The target is head-tail adaptor protein; the sequence shown may be one domain of it.

Target sequence: MSLIGEMRNRIALQTLSSSTDAGGGKTTSYSTQTTVWAKVVNNSGSESVFGDQLRATNNFTFTIRYLSTLTTAYRISYDSKTFNITGIVDLDEGKRKFQVITATEGVAT

Starting binder, the first reference: SRLEKARELIEKASPELLRAVREAIRALRYYEEYGGGDADRVFDLMDAFAEQFEKDFGEENAEYVPAFMQEAERKFKEELDQ

The structures and binding effects described here are all computed estimates, not measurements, and only experiments could confirm them.

## Mutant 1: M69Y

The mutation M69Y, on helix 4 of the binder, was predicted to bind better than the reference. Met69 had rested against the target's Trp37. Tyr69 instead lay against the target's Arg8, a contact that suits an aromatic ring, since rings often stack well on the flat, charged end of an arginine. The surroundings shifted too. Binder Phe43 let go of target Trp37 and reached Phe98, Asp44 formed a salt bridge with Arg65, and Tyr31 touched Ser2. In exchange, Leu28 lost Arg8, and the Glu32 side chain lost its hydrogen bond to the backbone of Gly5. The gain may therefore owe as much to these shifts as to the new ring itself. M69Y was carried forward, and this mutant became the reference.

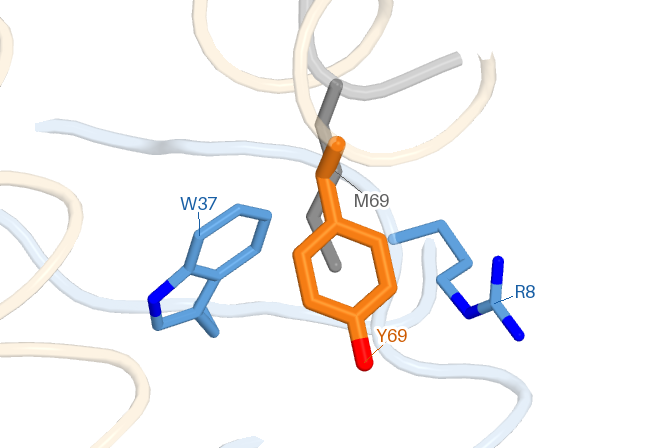
Close-up of M69Y, with the old side chain in gray, the new one in orange, and target residues Arg8 and Trp37 in blue. In every panel, a dashed line is a polar contact in that particular model; only those that persist from model to model count as bonds in the text.

## Mutant 2: A50I and P66V

Two mutations were made together, A50I on helix 3 and P66V on helix 4, and the mutant ranked far worse. Judged by their own contacts, both new side chains looked like improvements. Ala50 had made only slight contact with the target's Arg10 and Trp37, while Ile50 packed against both. Val66 kept Pro66's contacts with Asn9 and Arg10 and added Trp37. The losses came elsewhere: the backbone hydrogen bond from binder Met46 to Trp37, and the salt bridges from Arg2 to Asp79 and from Asp44 to Arg65. One inference is that the extra bulk around Trp37 pushed the binder out of its better position. The pair does not show which mutation did the harm. The reference was unchanged.

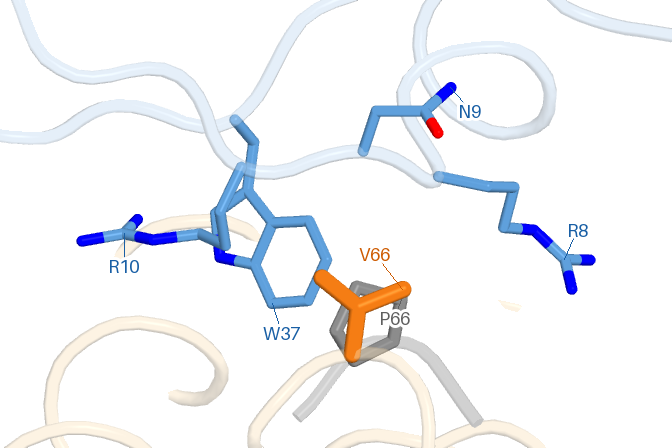
Close-up of P66V, with target residues Arg8, Asn9, Arg10 and Trp37.

## Mutant 3: M46I

M46I, in the middle of helix 3, sharply diminished predicted binding. In the reference, Met46 did two jobs at the target's Trp37: its side chain lay against the ring, and its backbone formed a hydrogen bond to the same residue. With Ile46, the model could not place the residue reliably against the target, so neither contact could be counted on. Isoleucine is about as greasy as methionine, so loss of hydrophobic character is an unlikely cause. Its branched, stiffer shape may simply have fitted poorly beside Trp37. The reference stayed as it was.

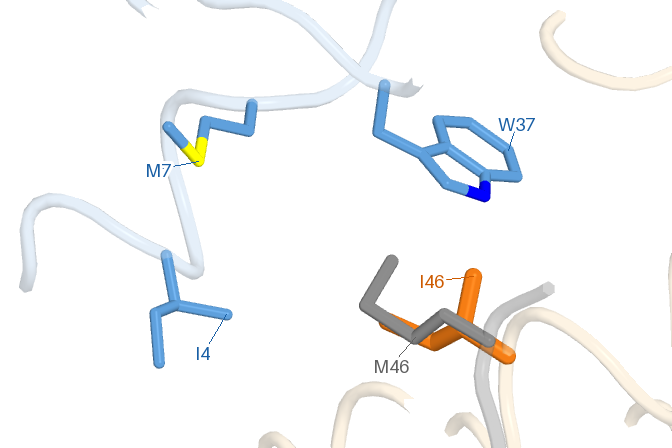
Close-up of M46I, with target residues Ile4, Met7 and Trp37.

## Mutant 4: F43E and Y69N

This mutant combined F43E on helix 3 with Y69N on helix 4, and its predicted affinity fell by a large margin. Phe43 had filled a mostly greasy patch of the target made of Ile4, Met7 and Phe98, and also lay along Arg65. Glu43 gained a salt bridge with Arg65 but gave up the other three. At position 69, the ring against Arg8 was replaced by a hydrogen bond from Asn69 to the same arginine. Binder Val65 also lost Arg10, and Asp44 lost its salt bridge with Arg65. A charged side chain is a poor match for a hydrophobic patch, which may explain part of the drop, but the two mutations were not separated. Neither was kept.

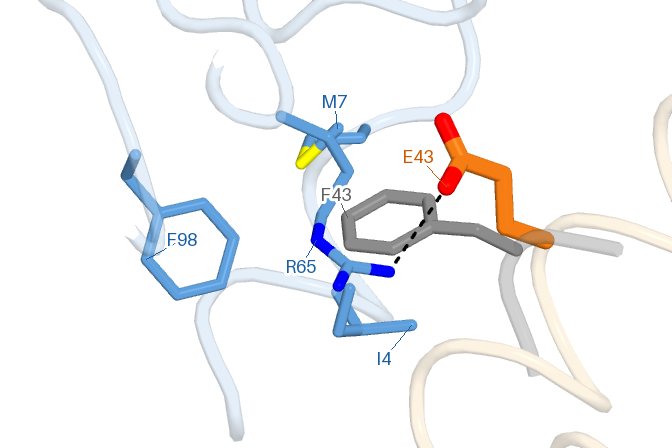
Close-up of F43E, with target residues Ile4, Met7, Arg65 and Phe98.

## Mutant 5: E32Y and V65A

With E32Y on helix 2 and V65A on helix 4, the mutant was predicted to bind far worse than the reference. Glu32 had hydrogen-bonded through its side chain to both the backbone and the side chain of the target's Ser2. Tyr32 touched Met1 and Ser2 but made neither hydrogen bond. Ala65, a much smaller side chain than Val65, lost Arg10 and kept only a faint contact with Trp37. New salt bridges from Asp40 to Lys97 and from Asp47 to Arg65 did not rescue the ranking, and Asp47 gave up Arg10. Losing the polar contacts at Ser2 is a plausible cause, though this mutant alone cannot separate it from the change at position 65. The reference stood.

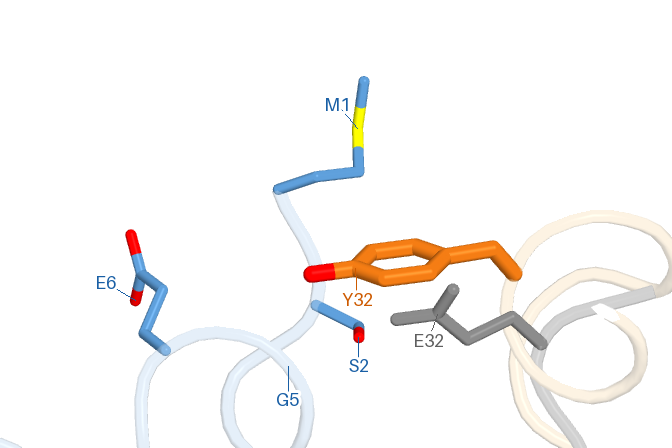
Close-up of E32Y, with target residues Met1, Ser2, Gly5 and Glu6.

## Mutant 6: L28G and D44R

L28G on helix 2 and D44R on helix 3 were tested together, and the mutant ranked far worse. Leu28 had packed against the target's Ile4 and Gly5, and Asp44 had held a salt bridge with Arg65. In the mutant, neither new residue had a dependable position against the target. Glycine has no side chain to cover Ile4, and an arginine at 44 brings positive charge towards a positively charged target residue. Either change could plausibly hurt, and the pair cannot say which weighed more. The reference was retained.

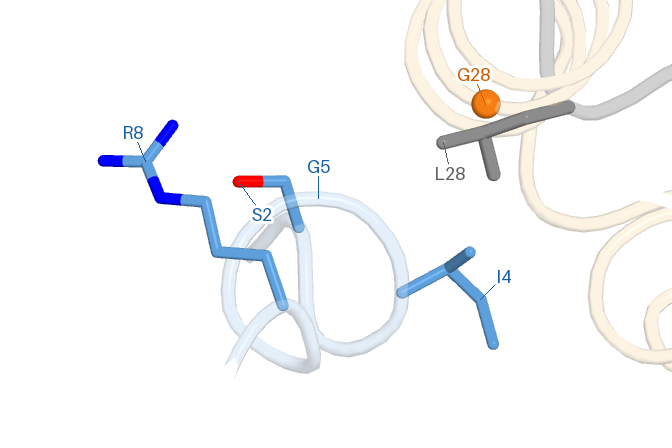
Close-up of L28G, with target residues Ser2, Ile4, Gly5 and Arg8.

## Mutant 7: A39M and F43W

A39M and F43W, both on helix 3, were combined, and predicted affinity decreased greatly. The contacts hardly foretell this. Ala39 had only grazed the target's Ile4, whereas Met39 packed on Ile4, Lys97 and Phe98. Trp43 kept Ile4, Met7 and Arg65, and exchanged Phe98 for Trp37. The one contact lost elsewhere was that of binder Tyr31 with Ser2. Perhaps two larger side chains on the same helix were too much for the space available, but the contacts do not prove it, and the effects were not separated. Both mutations were dropped.

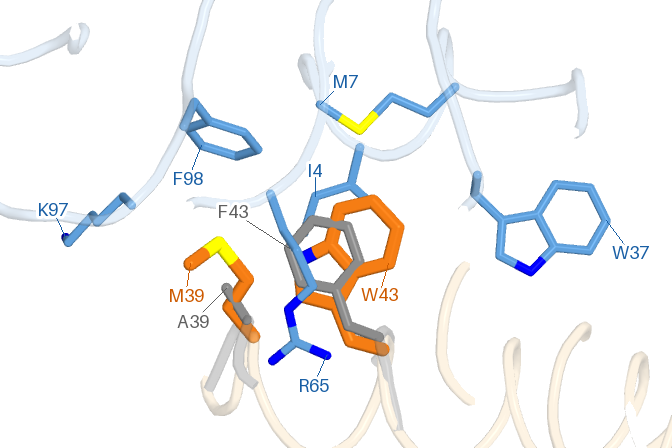
Close-up of F43W and A39M, with target residues Ile4, Met7, Trp37, Arg65, Lys97 and Phe98.

## Mutant 8: V65I

V65I, on helix 4, left predicted affinity about the same. Val65 had packed against the target's Arg10 and Trp37, and Ile65 did likewise. The two side chains are both hydrophobic and differ by a single carbon, so a small effect is unsurprising. With no clear gain, the mutation was not adopted, and Val65 stayed in the reference.

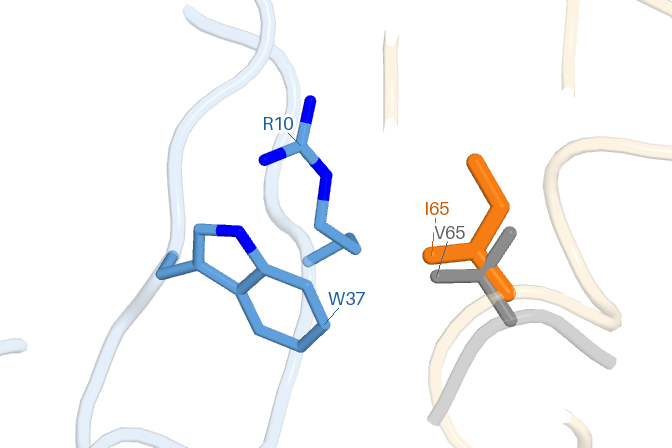
Close-up of V65I, with target residues Arg10 and Trp37.

## Mutant 9: V65A

V65A, this time on its own, also ranked level with the reference. Ala65 lost Arg10 and only brushed Trp37, yet other contacts appeared: binder Ala50 reached Trp37, Val42 packed on Ile4, and Asp47 moved its salt bridge from Arg10 to Arg65. These gains may have made up for the smaller side chain. The result also sheds light on the earlier E32Y and V65A pair. Since V65A alone cost little, the large predicted loss there most likely came from E32Y, or from the two acting together. The reference did not change.

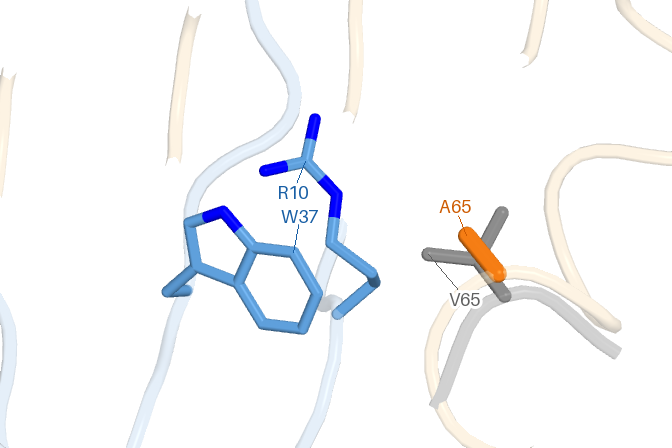
Close-up of V65A, with target residues Arg10 and Trp37.

## Mutant 10: I25L and A39P

This mutant joined I25L on helix 2 to A39P at the start of helix 3, and it was predicted to bind better. Residue 25 had no steady contact with the target before or after. Ala39 had barely met the target's Ile4, while Pro39 packed on both Ile4 and Lys97. Nearby, Asp40 gained a salt bridge with Lys97, Val42 packed on Ile4, and Asp47 added Arg65 to its existing partner Arg10. Opposite charges meeting at Lys97 and Arg65 may well have helped. The contacts draw attention to A39P, but I25L was never tested apart from it, so the credit remains shared. Both mutations were carried forward in the new reference.

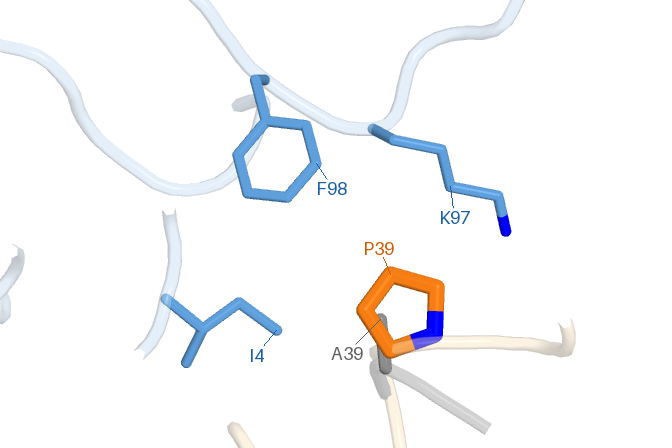
Close-up of A39P, with target residues Ile4, Lys97 and Phe98.

## Mutant 11: F43L

Replacing the phenylalanine on helix 3 through F43L produced no real change in predicted affinity. Leu43 still packed on the target's Ile4, Met7 and Arg65, but lost Phe98, and binder Pro39 lost Lys97. Leucine is hydrophobic and fairly large, so it could still cover most of the patch without an aromatic ring. Phe43 was kept, as the mutant offered no advantage.

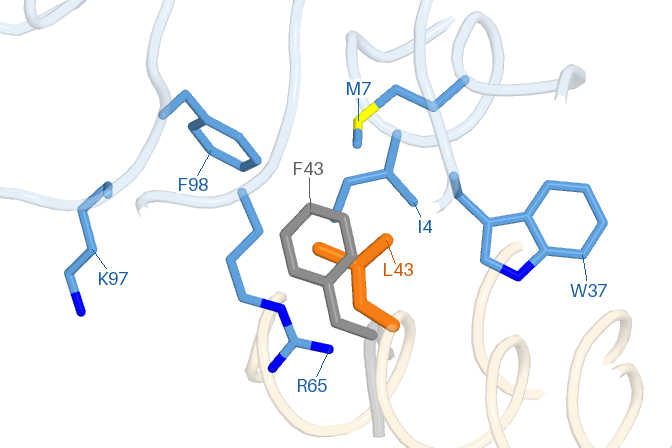
Close-up of F43L, with target residues Ile4, Met7, Trp37, Arg65, Lys97 and Phe98.

## Mutant 12: F43V

F43V, at the same position, ranked worse than the reference. Val43 held on to the target's Ile4 and Arg65 but no longer reached Met7 or Phe98. Around it, Pro39 and Asp40 both lost Lys97, and Asp44 lost its salt bridge with Arg65. Valine is smaller than leucine as well as phenylalanine, so it may have been too short to fill the patch. The reference was left in place.

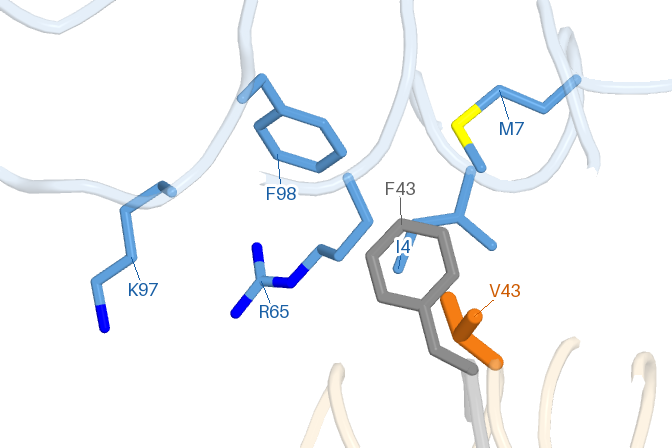
Close-up of F43V, with target residues Ile4, Met7, Arg65, Lys97 and Phe98.

## Mutant 13: P66Q

P66Q, on helix 4, was predicted to diminish binding. Pro66 had packed against the target's Asn9 and Arg10. Gln66 kept the contact with Asn9 and added side-chain hydrogen bonds to Asn9 and to the backbone of Arg10. Locally, that looks like a gain. However, the salt bridges from Asp40 to Lys97 and from Asp47 to Arg65 disappeared, as did Pro39's contact with Lys97. Losing these charge pairs may have outweighed the new hydrogen bonds, although the contacts do not show why a change at 66 should disturb them. Pro66 remained.

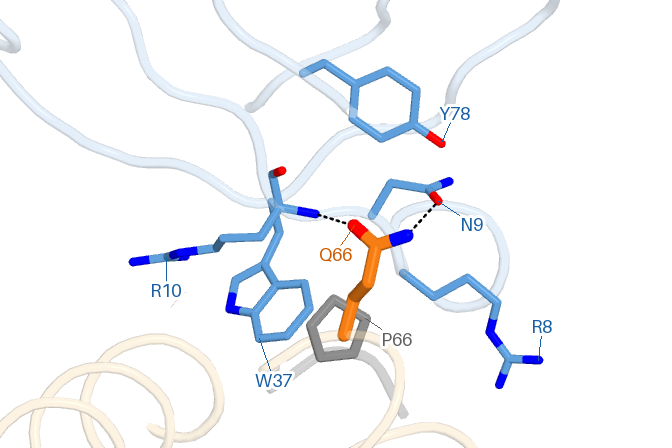
Close-up of P66Q, with target residues Arg8, Asn9, Arg10, Trp37 and Tyr78.

## Mutant 14: E32D and F43Y

E32D on helix 2 and F43Y on helix 3 were made together, and the mutant ranked far worse. Asp32 reproduced every contact Glu32 had made with the target's Ser2. Tyr43 changed more: it kept Met7 and Arg65, lost Ile4 and Phe98, and gained Trp37, including a side-chain hydrogen bond to that residue's backbone. Binder Tyr31 also lost Ile4, and Lys97 lost both Pro39 and Asp40. Tyrosine's polar hydroxyl may suit the greasy patch less well than plain phenylalanine, but a contribution from E32D cannot be ruled out. Neither mutation was kept.

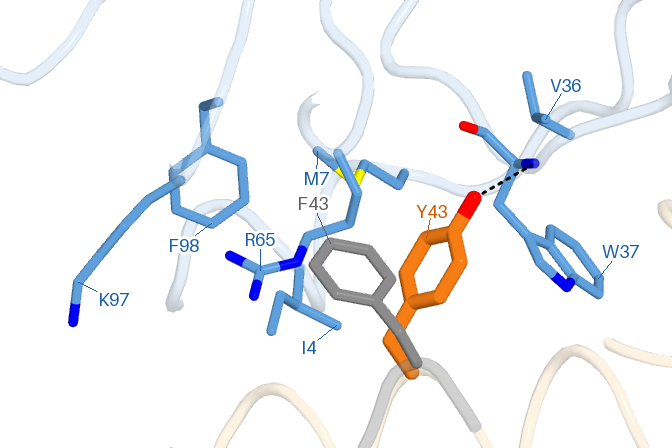
Close-up of F43Y, with target residues Ile4, Met7, Val36, Trp37, Arg65, Lys97 and Phe98.

## Mutant 15: D47E

D47E, on helix 3, had almost no effect on the predicted ranking. Asp47 had formed salt bridges with the target's Arg10 and Arg65, while Glu47 kept only the one with Arg10. The negative charge was preserved, and binder residues Asp40 and Asp44 still paired with Arg65, which may be why the lost bridge mattered little. Asp47 stayed in the reference.

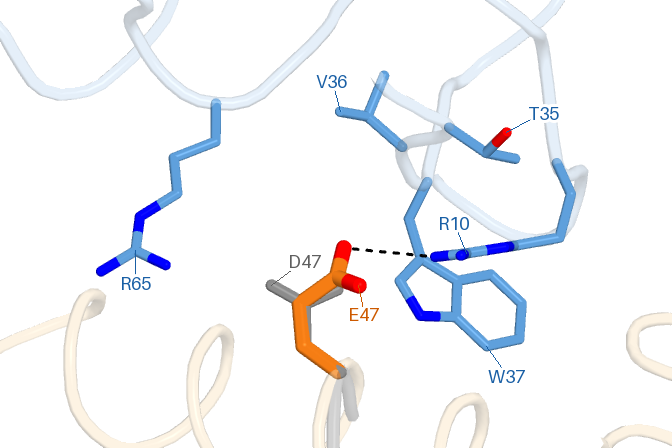
Close-up of D47E, with target residues Arg10, Thr35, Val36, Trp37 and Arg65.

## Mutant 16: E32N

E32N, on helix 2, lowered predicted affinity. Asn32 still made hydrogen bonds to the backbone and side chain of the target's Ser2, but no longer packed against that residue. Asparagine is shorter than glutamate and carries no charge, so it may have been a looser fit. The change in contacts is small, however, and explains the result only in part. Glu32 was retained.

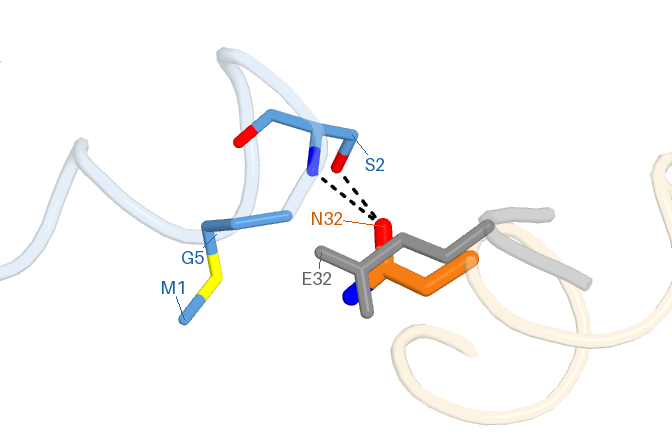
Close-up of E32N, with target residues Met1, Ser2 and Gly5.

## Mutant 17: D40E and V42E

D40E and V42E, close together on helix 3, gave a mutant that ranked worse. Asp40 had bridged both Arg65 and Lys97 of the target, and Glu40 kept only Arg65. Glu42 still lay against Ile4, as Val42 had, but it set a charged side chain against a greasy one. That mismatch and the lost salt bridge are both reasonable suspects, and the pair does not tell them apart. The reference was not replaced.

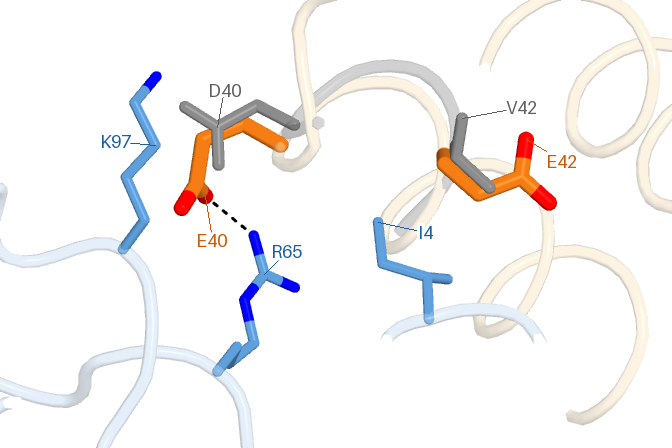
Close-up of D40E and V42E, with target residues Ile4, Arg65 and Lys97.

## Mutant 18: D38E and Y69Q

D38E, in the loop before helix 3, was paired with Y69Q on helix 4, and predicted binding weakened. Asp38 had formed a salt bridge with the target's Lys97, but Glu38 had no steady contact. By this stage the reference's Tyr69 was packing on Trp37, and Gln69 did the same without an aromatic ring. Pro39 and Asp40 lost Lys97 as well, and Leu28 lost Gly5. The weakened grip on Lys97 may account for some of the decline, though the share of each mutation is unknown. The reference held.

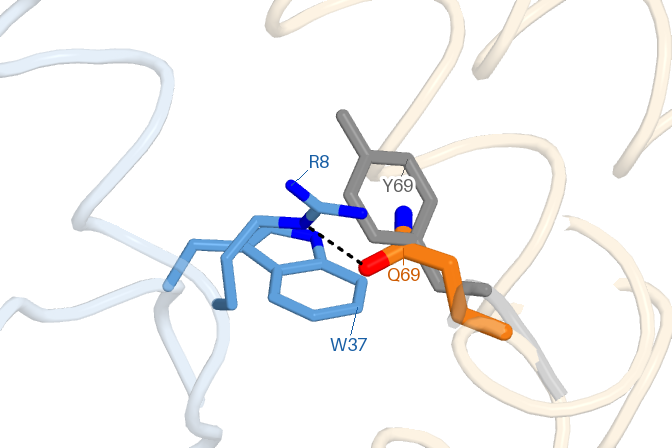
Close-up of Y69Q, with target residues Arg8 and Trp37.

## The best design and what this target wants

The best design was therefore the reference formed at mutant 10, which carried M69Y, I25L and A39P. It was predicted to bind far better than the starting binder.

Final binder sequence: SRLEKARELIEKASPELLRAVREALRALRYYEEYGGGDPDRVFDLMDAFAEQFEKDFGEENAEYVPAFYQEAERKFKEELDQ

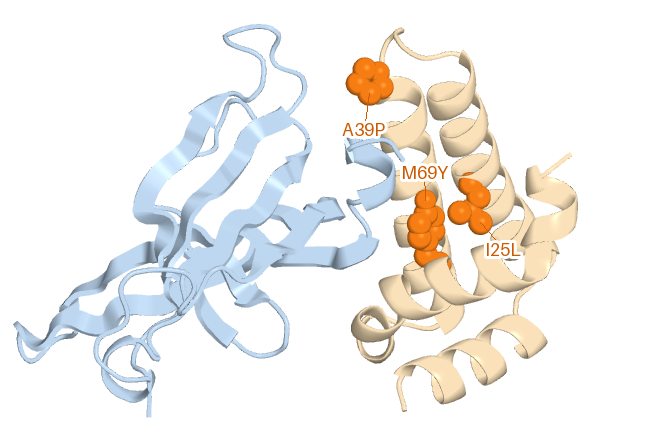
The whole final complex, with the target in pale blue, the binder in pale orange, and the side chains that differ from the start as orange spheres.

The predictions favor a binder that meets two needs of this target: cover for its greasy surface and negative charge for its basic residues.

The greasy surface centers on Ile4, Met7, Trp37 and Phe98. Position 43 wants a large, purely hydrophobic side chain. Phenylalanine and leucine ranked alike, valine was worse, and the mutants with glutamate, tryptophan or tyrosine there were far worse, though each of those three carried a second mutation. Met46 is best left alone, since isoleucine by itself was very costly in the predictions. Leu28 and Val42 also cover Ile4, but their replacements were tested only in pairs, so their importance is likely rather than shown. Position 65 is forgiving: alanine, valine and isoleucine ranked about the same.

The basic residues are Arg8, Arg10, Arg65 and Lys97. In the final model, Asp38, Asp40, Asp44, Asp47 and Glu73 answer them with salt bridges. At position 47, either acid served. At 38, 40 and 44, the predictions advise keeping aspartate, with some doubt because every change there came with another. A positive charge facing Arg65 is a sensible thing to avoid.

At the edge of the site, Glu32 suits Ser2, and asparagine in its place was predicted to be worse. Pro66 is preferred to glutamine despite glutamine's extra hydrogen bonds. Tyrosine at 69 ranked better than methionine, while asparagine and glutamine appeared only in weaker double mutants. Proline at 39 belongs to a favorable pair, whereas methionine there belonged to a poor one.

The broader lesson is that a new contact is not automatically a gain. Several mutants added packing or hydrogen bonds at the altered position and still ranked worse, often while contacts elsewhere were lost. A mutation is best judged by what the whole interface keeps, as well as by what the new side chain touches.